The target is small ribosomal subunit protein bS20 from the Bacteroidota/Chlorobiota group.

Target sequence: MPQHVSAEKRVRQTARRRARNRFNKVMMRNALKAVNTAATKDELAENIRQATRILDRLATKGLIHKNFAANRKSKMAHKLAAMAA

Starting nanobody, numbered sequentially along the chain: QVQLVESGGGLVQAGGSLRLSCAASGRTLSDYSVGWFRQAPGKEREFVAAITWNGSSTYYADSVKGRFTISRDNAKNTVYLQMNSLKPEDTAVYYCAATDLKNVPAIDDEFYKYWGQGTQVTVSS

Computed backbone of the complex, before any changes:
């Protein structure tokens, strides 16, 4: 029989990790929304920098797939280039 | 470089209130989001609250939501944490931190570049 103390510790650690992952996904969604709503080139560029840093970190943590992060970064780069044109 | 100093910690009875301040020097906080973290003895540092550079967005840990309020006064280069209805479980060293992810209240400490030295909050039953 596993020890009760070990099982209780695992439950607390799992709950904290799930809550952290939920907050990180909300952070990513808000950063991507900020890119979509940027009104000026300078605002868009800054918002892309922030979203990229978040996407890269979350991909490294395994919370999002590397291909998802790469796809979003490519779309944001095209949006910035289209505004600068 | 931003230098952060927390103040306002102390001993308080359960049910009481404290207001923590995080004052910055060297650079203005108006370009930074600010977060509060806390660490109790023998536990990992945990997120408490965060506020974006202009105050438009705030996030709170579930354990403090409804009891704690984060605010900022950019003219005074200071961020506050109003802590009401304090519980013994709130006993910890409280740290403020700043990140150049200004539009997003980050909850992971790895996003924060600048950290204060901490202020002790002790809540007695």
């Amino acid at each position: 029989m596993p020890q009760h103390v070990s099982a209780e510790k695992r439950v607390r650690q799992t709950a904290r990790r799930r809550a952290r992952n939920r907050f990180n996904k909300v952070m990513m969604r808000n950063a991507l929304k900020a890119v979509n709503t940027a009104a000026t080139k300078d605002e868009l560029a800054e918002n892309i920098r922030q979203a990229t840093r978040i996407l890269d970190r979350l991909a490294t943590k395994g919370l999002i797939h590397k291909n998802f992060a790469a796809n979003r970064k490519s779309k944001m780069a095209h949006k910035l280039a289209a505004m600068a044109a | 470089q931003v230098q952060l100093v927390e103040s306002g910690g102390g001993l308080v009875q359960a049910g009481g209130s404290l207001r923590l301040s995080c004052a910055a020097s060297g650079r203005t906080l108006s370009d930074y989001s600010v977060g509060w973290f806390r660490q109790a003895p023998g536990k990992e540092r945990e997120f408490v609250a965060a506020i974006t550079w202009n105050g438009s967005s705030t996030y709170y840990a579930d354990s403090v939501k409804g009891r704690f309020t984060i605010s900022r006064d950019n003219a005074k280069n200071t961020v506050y944490l109003q802590m009401n209805s304090l519980k013994p479980e709130d006993t910890a060293v409280y740290y403020c931190a700043a990140t150049d992810l200004k539009n997003v209240p980050a909850i992971d400490d790895e996003f924060y570049k600048y950290w204060g030295q901490g202020t002790q909050v002790t809540v007695s039953s």

Every structure and binding outcome described here is computed, not measured.

## Mutant 1: A106→L

Note on A106→L: predicted binding drops sharply. In the binder's CDR3, A106 only grazes the target's M27, and with leucine the complex cannot be modelled reliably. There may be too little room for the larger side chain. The starting design remains the baseline.

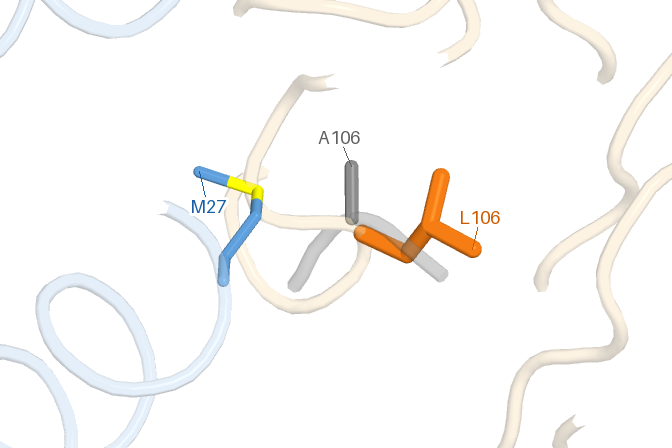
A106→L beside target M27, with the mutant overlaid on the earlier pose (old side chain gray, new one orange, target residues blue). Each close-up shows one of several predicted models, with close polar atoms joined by dashes; the text goes by what most predictions agree on, which may be fewer bonds.

## Mutant 2: Y59→N

With Y59→N installed, the binder is predicted to perform about as before. This CDR2 position trades a hydrogen bond to target N30 for contact with target F23, while nearby contacts shuffle. The tyrosine's hydrogen bond seems dispensable, but with nothing gained, Y59 stays.

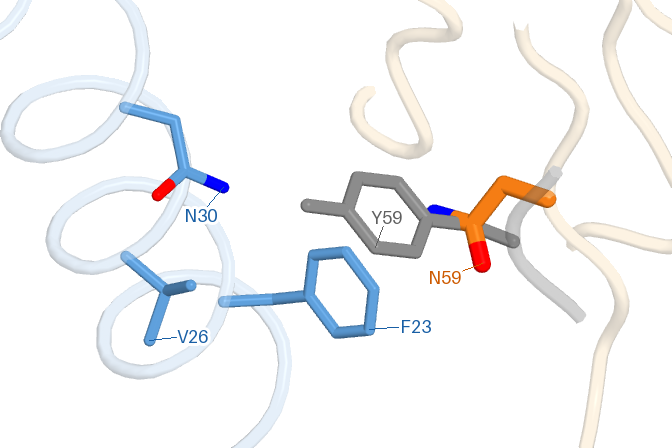
Y59→N with target F23, V26 and N30.

## Mutant 3: T99→D

The T99→D mutant's predicted affinity decreases. T99, in CDR3, merely brushes target R53. An acid near an arginine sounds attractive, yet no dependable binding geometry emerges, and the contacts do not explain why. The baseline keeps T99.

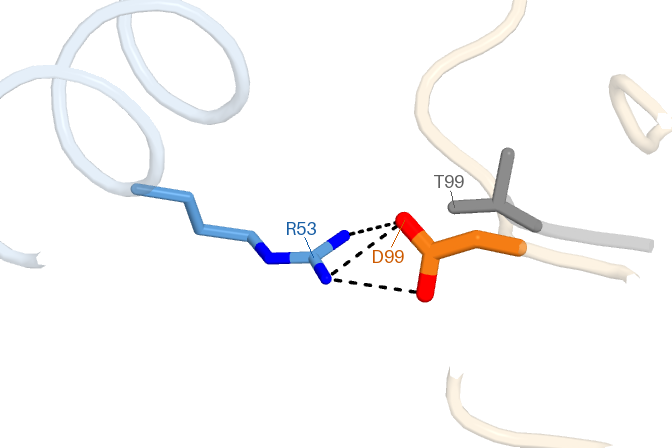
T99→D near target R53.

## Mutant 4: D108→Q

Note on D108→Q: modelled binding goes down. D108, in CDR3, forms salt bridges with target R20 and K61, which a neutral glutamine cannot replace. The mutant's placement is uncertain, but the lost charge is a plausible cause. D108 is retained.

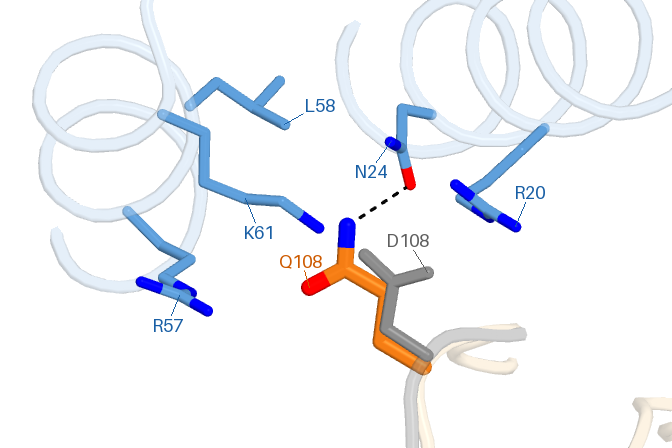
D108→Q among target R20, N24, R57, L58 and K61.

## Mutant 5: K113→D

With K113→D installed, the nanobody is expected to be a better binder. The CDR3 lysine has no persistent target contact, whereas aspartate forms a salt bridge with target R53. Nearby, binder E110 exchanges its salt bridge to target R57 for a backbone hydrogen bond. Charge reversal probably suits this arginine-rich surface, and the mutant becomes the baseline.

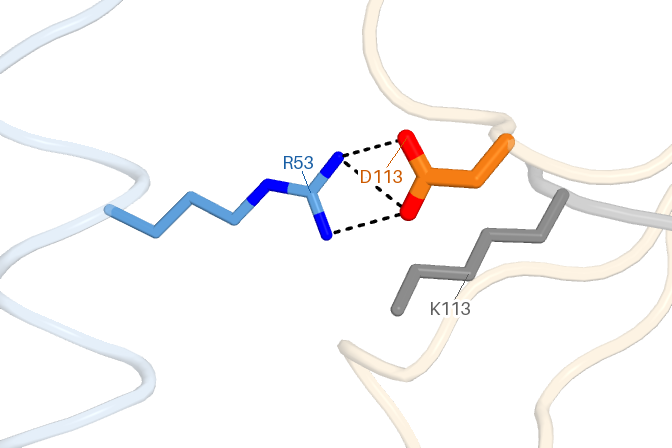
K113→D with target R53.

## Mutant 6: E110→F

The E110→F mutant's computed affinity rises substantially. Phenylalanine gives up the glutamate's salt bridge to target K61, keeps the backbone hydrogen bond to R57, and lies against R57, L58, K61 and L63. Binder F111 also reaches target L58, and binder D113 picks up R57, although D108 loses K61.

The leucines and the aliphatic stems of the basic residues offer a nonpolar patch, and covering it appears to outweigh the lost ion pairs. F110 joins D113 in the baseline.

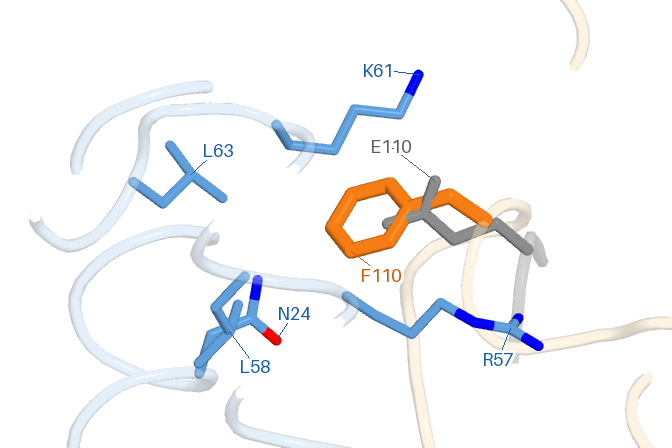
E110→F among target N24, R57, L58, K61 and L63.

## Mutant 7: I107→F

Note on I107→F: predicted binding falls steeply. I107, in CDR3, rests against target R20 and F23, but phenylalanine holds only F23. Binder D108 switches its salt bridge from target R20 to K61, and binder F110 leaves target L58. The ring seems to unsettle the neighboring loop residues, so I107 stays.

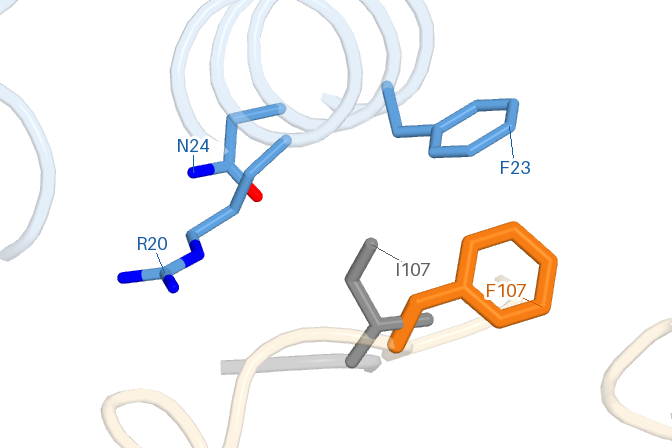
I107→F with target R20, F23 and N24.

## Mutant 8: L101→N

With L101→N installed, the model predicts a far poorer binder. L101, in CDR3, sits against target Q50 and I54, and the asparagine mutant finds no convincing orientation. A polar amide is probably a poor partner for the isoleucine. The baseline is unchanged.

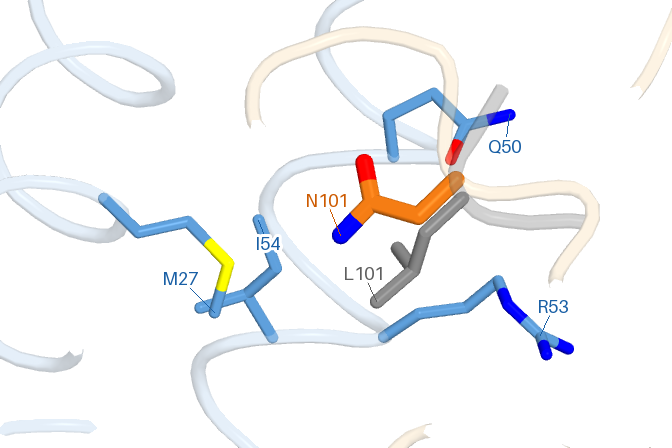
L101→N near target M27, Q50, R53 and I54.

## Mutant 9: F110→S

The F110→S mutant's predicted affinity declines. Serine preserves the backbone hydrogen bond to target R57 but loses the ring's packing against R57, L58, K61 and L63. This suggests that the side chain itself earns much of the benefit here, and F110 is kept.

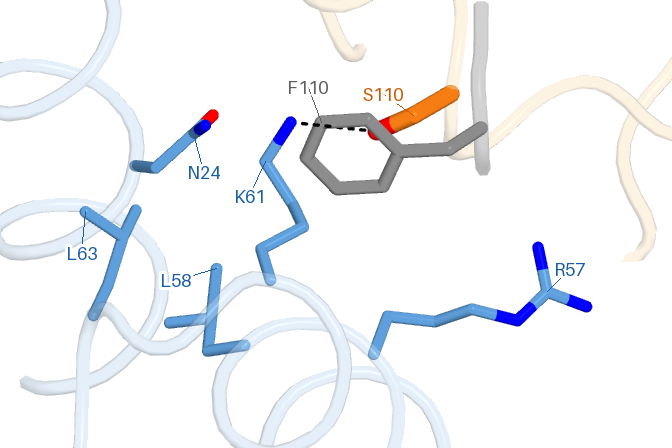
F110→S among target N24, R57, L58, K61 and L63.

## Mutant 10: D113→G

Note on D113→G: computed binding weakens greatly. Glycine forfeits the salt bridges to target R53 and R57. Binder D108 takes up R57, but binder F110 loses both its hydrogen bond to that residue and its contact with target L58. The aspartate therefore seems useful in itself, beyond having displaced a lysine, and it stays.

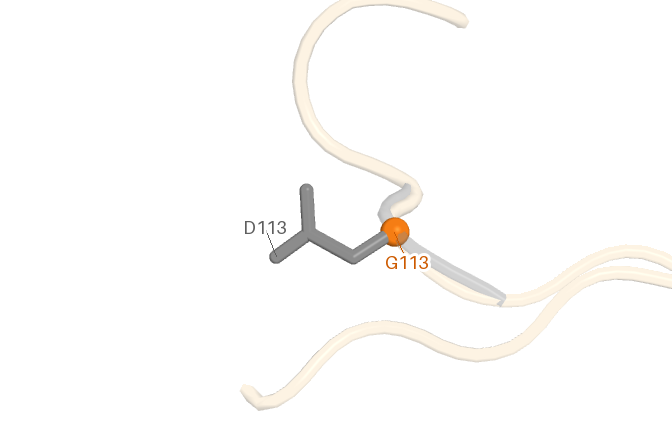
D113→G, with the old binder overlaid on the new pose and no target residue close enough to draw.

## Mutant 11: V104→Y

With V104→Y installed, the binder is predicted to improve. At this CDR3 position valine touches only target M27, whereas tyrosine extends across M27, N30, A31, Q50 and I54. Binder N103 gains hydrogen bonds to Q50, and binder A106 settles against M27. The ring likely fills space that valine leaves open between helices. Y104 enters the baseline alongside F110 and D113.

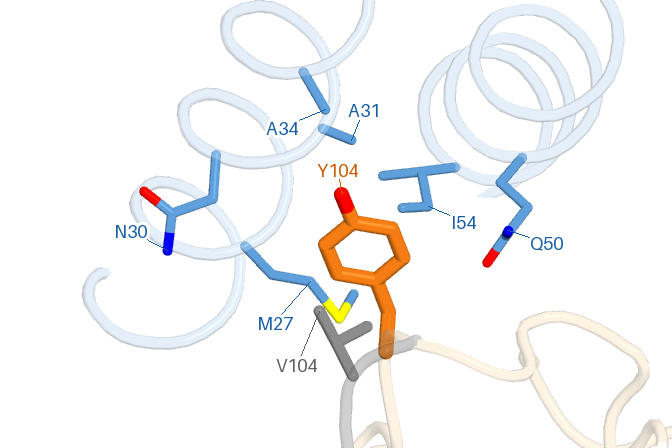
V104→Y among target M27, N30, A31, A34, Q50 and I54.

## Mutant 12: F110→R

The F110→R mutant's modelled affinity decreases. Arginine retains the backbone hydrogen bond to target R57 and the contact with K61, but no longer lies against R57 or L58. It also brings positive charge close to target R20 and K61. Repulsion probably compounds the lost packing, and F110 remains.

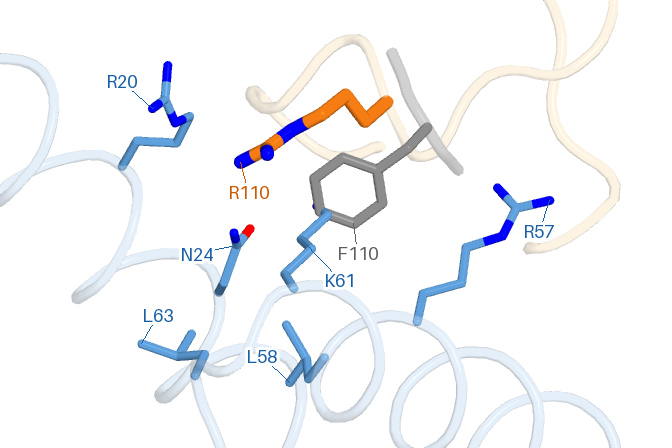
F110→R with target R20, N24, R57, L58, K61 and L63.

## Mutant 13: L101→W

Note on L101→W: expected binding drops heavily. Leucine nestles against target Q50, R53 and I54, while tryptophan leaves the complex without a trustworthy structure. Taken with the asparagine result, this suggests a site that needs both nonpolar character and moderate size. L101 is kept.

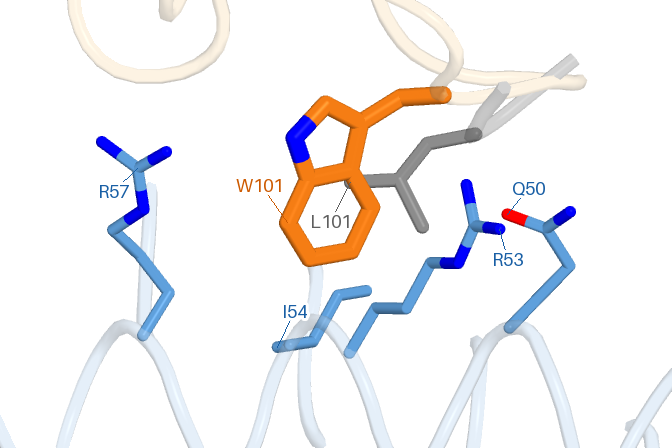
L101→W near target Q50, R53, I54 and R57.

## Mutant 14: F110→Q

With F110→Q installed, the prediction is a weaker binder. The backbone hydrogen bond to target R57 survives again, but packing against R57, L58 and K61 disappears. Binder D108 regains its salt bridge to K61, apparently without making up the difference. A longer neutral polar side chain does not stand in for the ring, so the baseline holds.

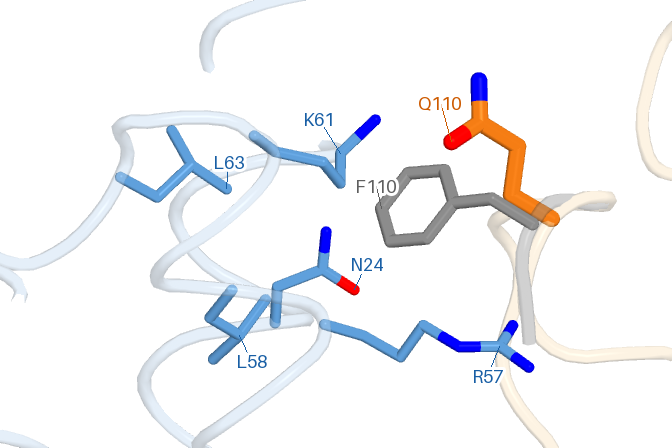
F110→Q among target N24, R57, L58, K61 and L63.

## Mutant 15: Y104→E

The Y104→E mutant's predicted affinity falls markedly. Glutamate hydrogen-bonds to target N30 but abandons M27, A31, Q50 and I54, and binder L101 and N103 both lose contacts with Q50. Basic as the target is, this patch is uncharged and probably rewards broad coverage over an acid. Y104 stays.

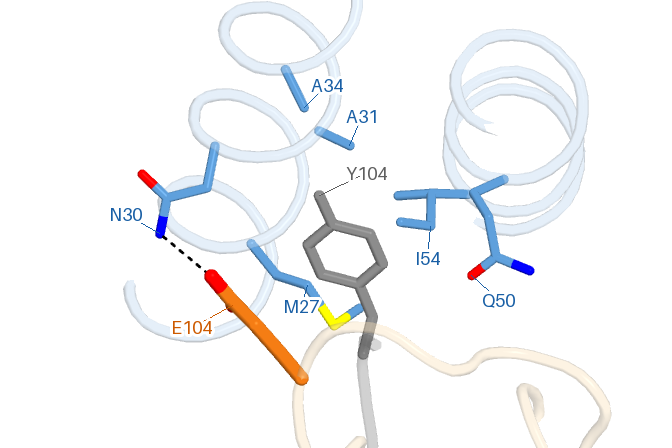
Y104→E among target M27, N30, A31, A34, Q50 and I54.

## Mutant 16: D100→Y

Note on D100→Y: predicted binding stays about level. D100, in CDR3, forms salt bridges with target R49 and R53 and a backbone hydrogen bond to R49. Tyrosine loses these and leans against R53 instead. That packing may compensate, or the salt bridges may contribute little. The baseline keeps D100.

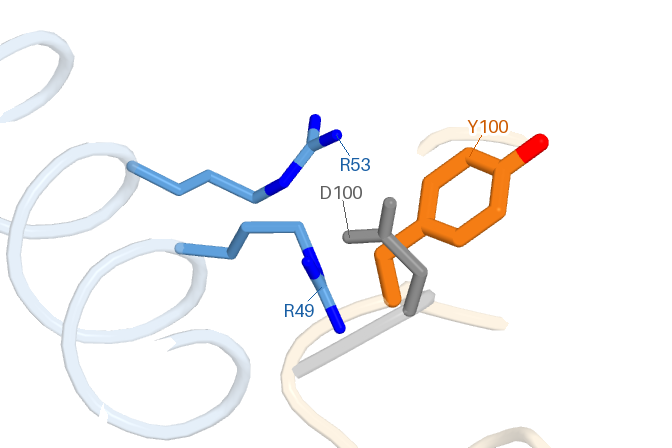
D100→Y with target R49 and R53.

## What the target wants

The best design carries V104→Y + E110→F + K113→D. It is predicted to bind far better than the starting nanobody, with a confidently modelled interface.

Its sequence: QVQLVESGGGLVQAGGSLRLSCAASGRTLSDYSVGWFRQAPGKEREFVAAITWNGSSTYYADSVKGRFTISRDNAKNTVYLQMNSLKPEDTAVYYCAATDLKNYPAIDDFFYDYWGQGTQVTVSS

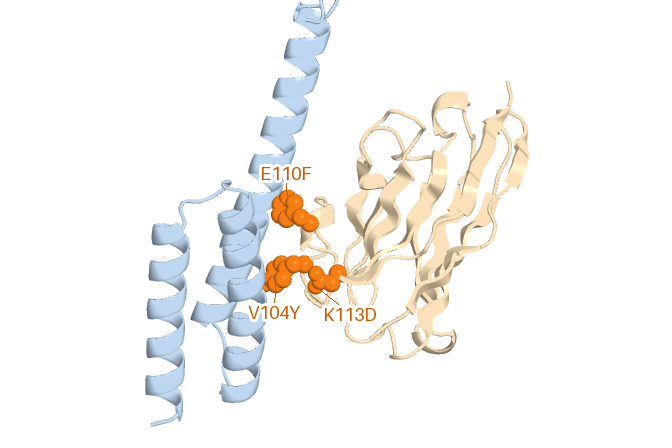
The whole final complex, with the target pale blue, the binder pale orange and the side chains that differ from the start as orange spheres.

The predictions favor a CDR3 that covers the nonpolar patches on the target's helices and places acids against the adjoining arginines. Aromatic rings do best at binder position 104, over target M27, A31 and I54, and at 110, over target R57, L58 and K61. Binder F111, never varied, also covers M27, I54, R57 and L58. Positions 101 and 107 prefer their mid-sized aliphatic side chains, and 106 does better as alanine than as leucine.

Aspartate is favored at binder position 108, facing target R20, and at 113, facing R53 and R57. Positions 59 and 100 each tolerate the replacement tried.

The models argue against extra bulk at binder positions 101, 106 and 107, against the polar or charged side chains tried at 101, 104 and 110, and against removing the acids at 108 and 113. Nor do they favor adding acids indiscriminately, as positions 99 and 104 show: negative charge seems to pay where it pairs with a basic residue without giving up nonpolar packing.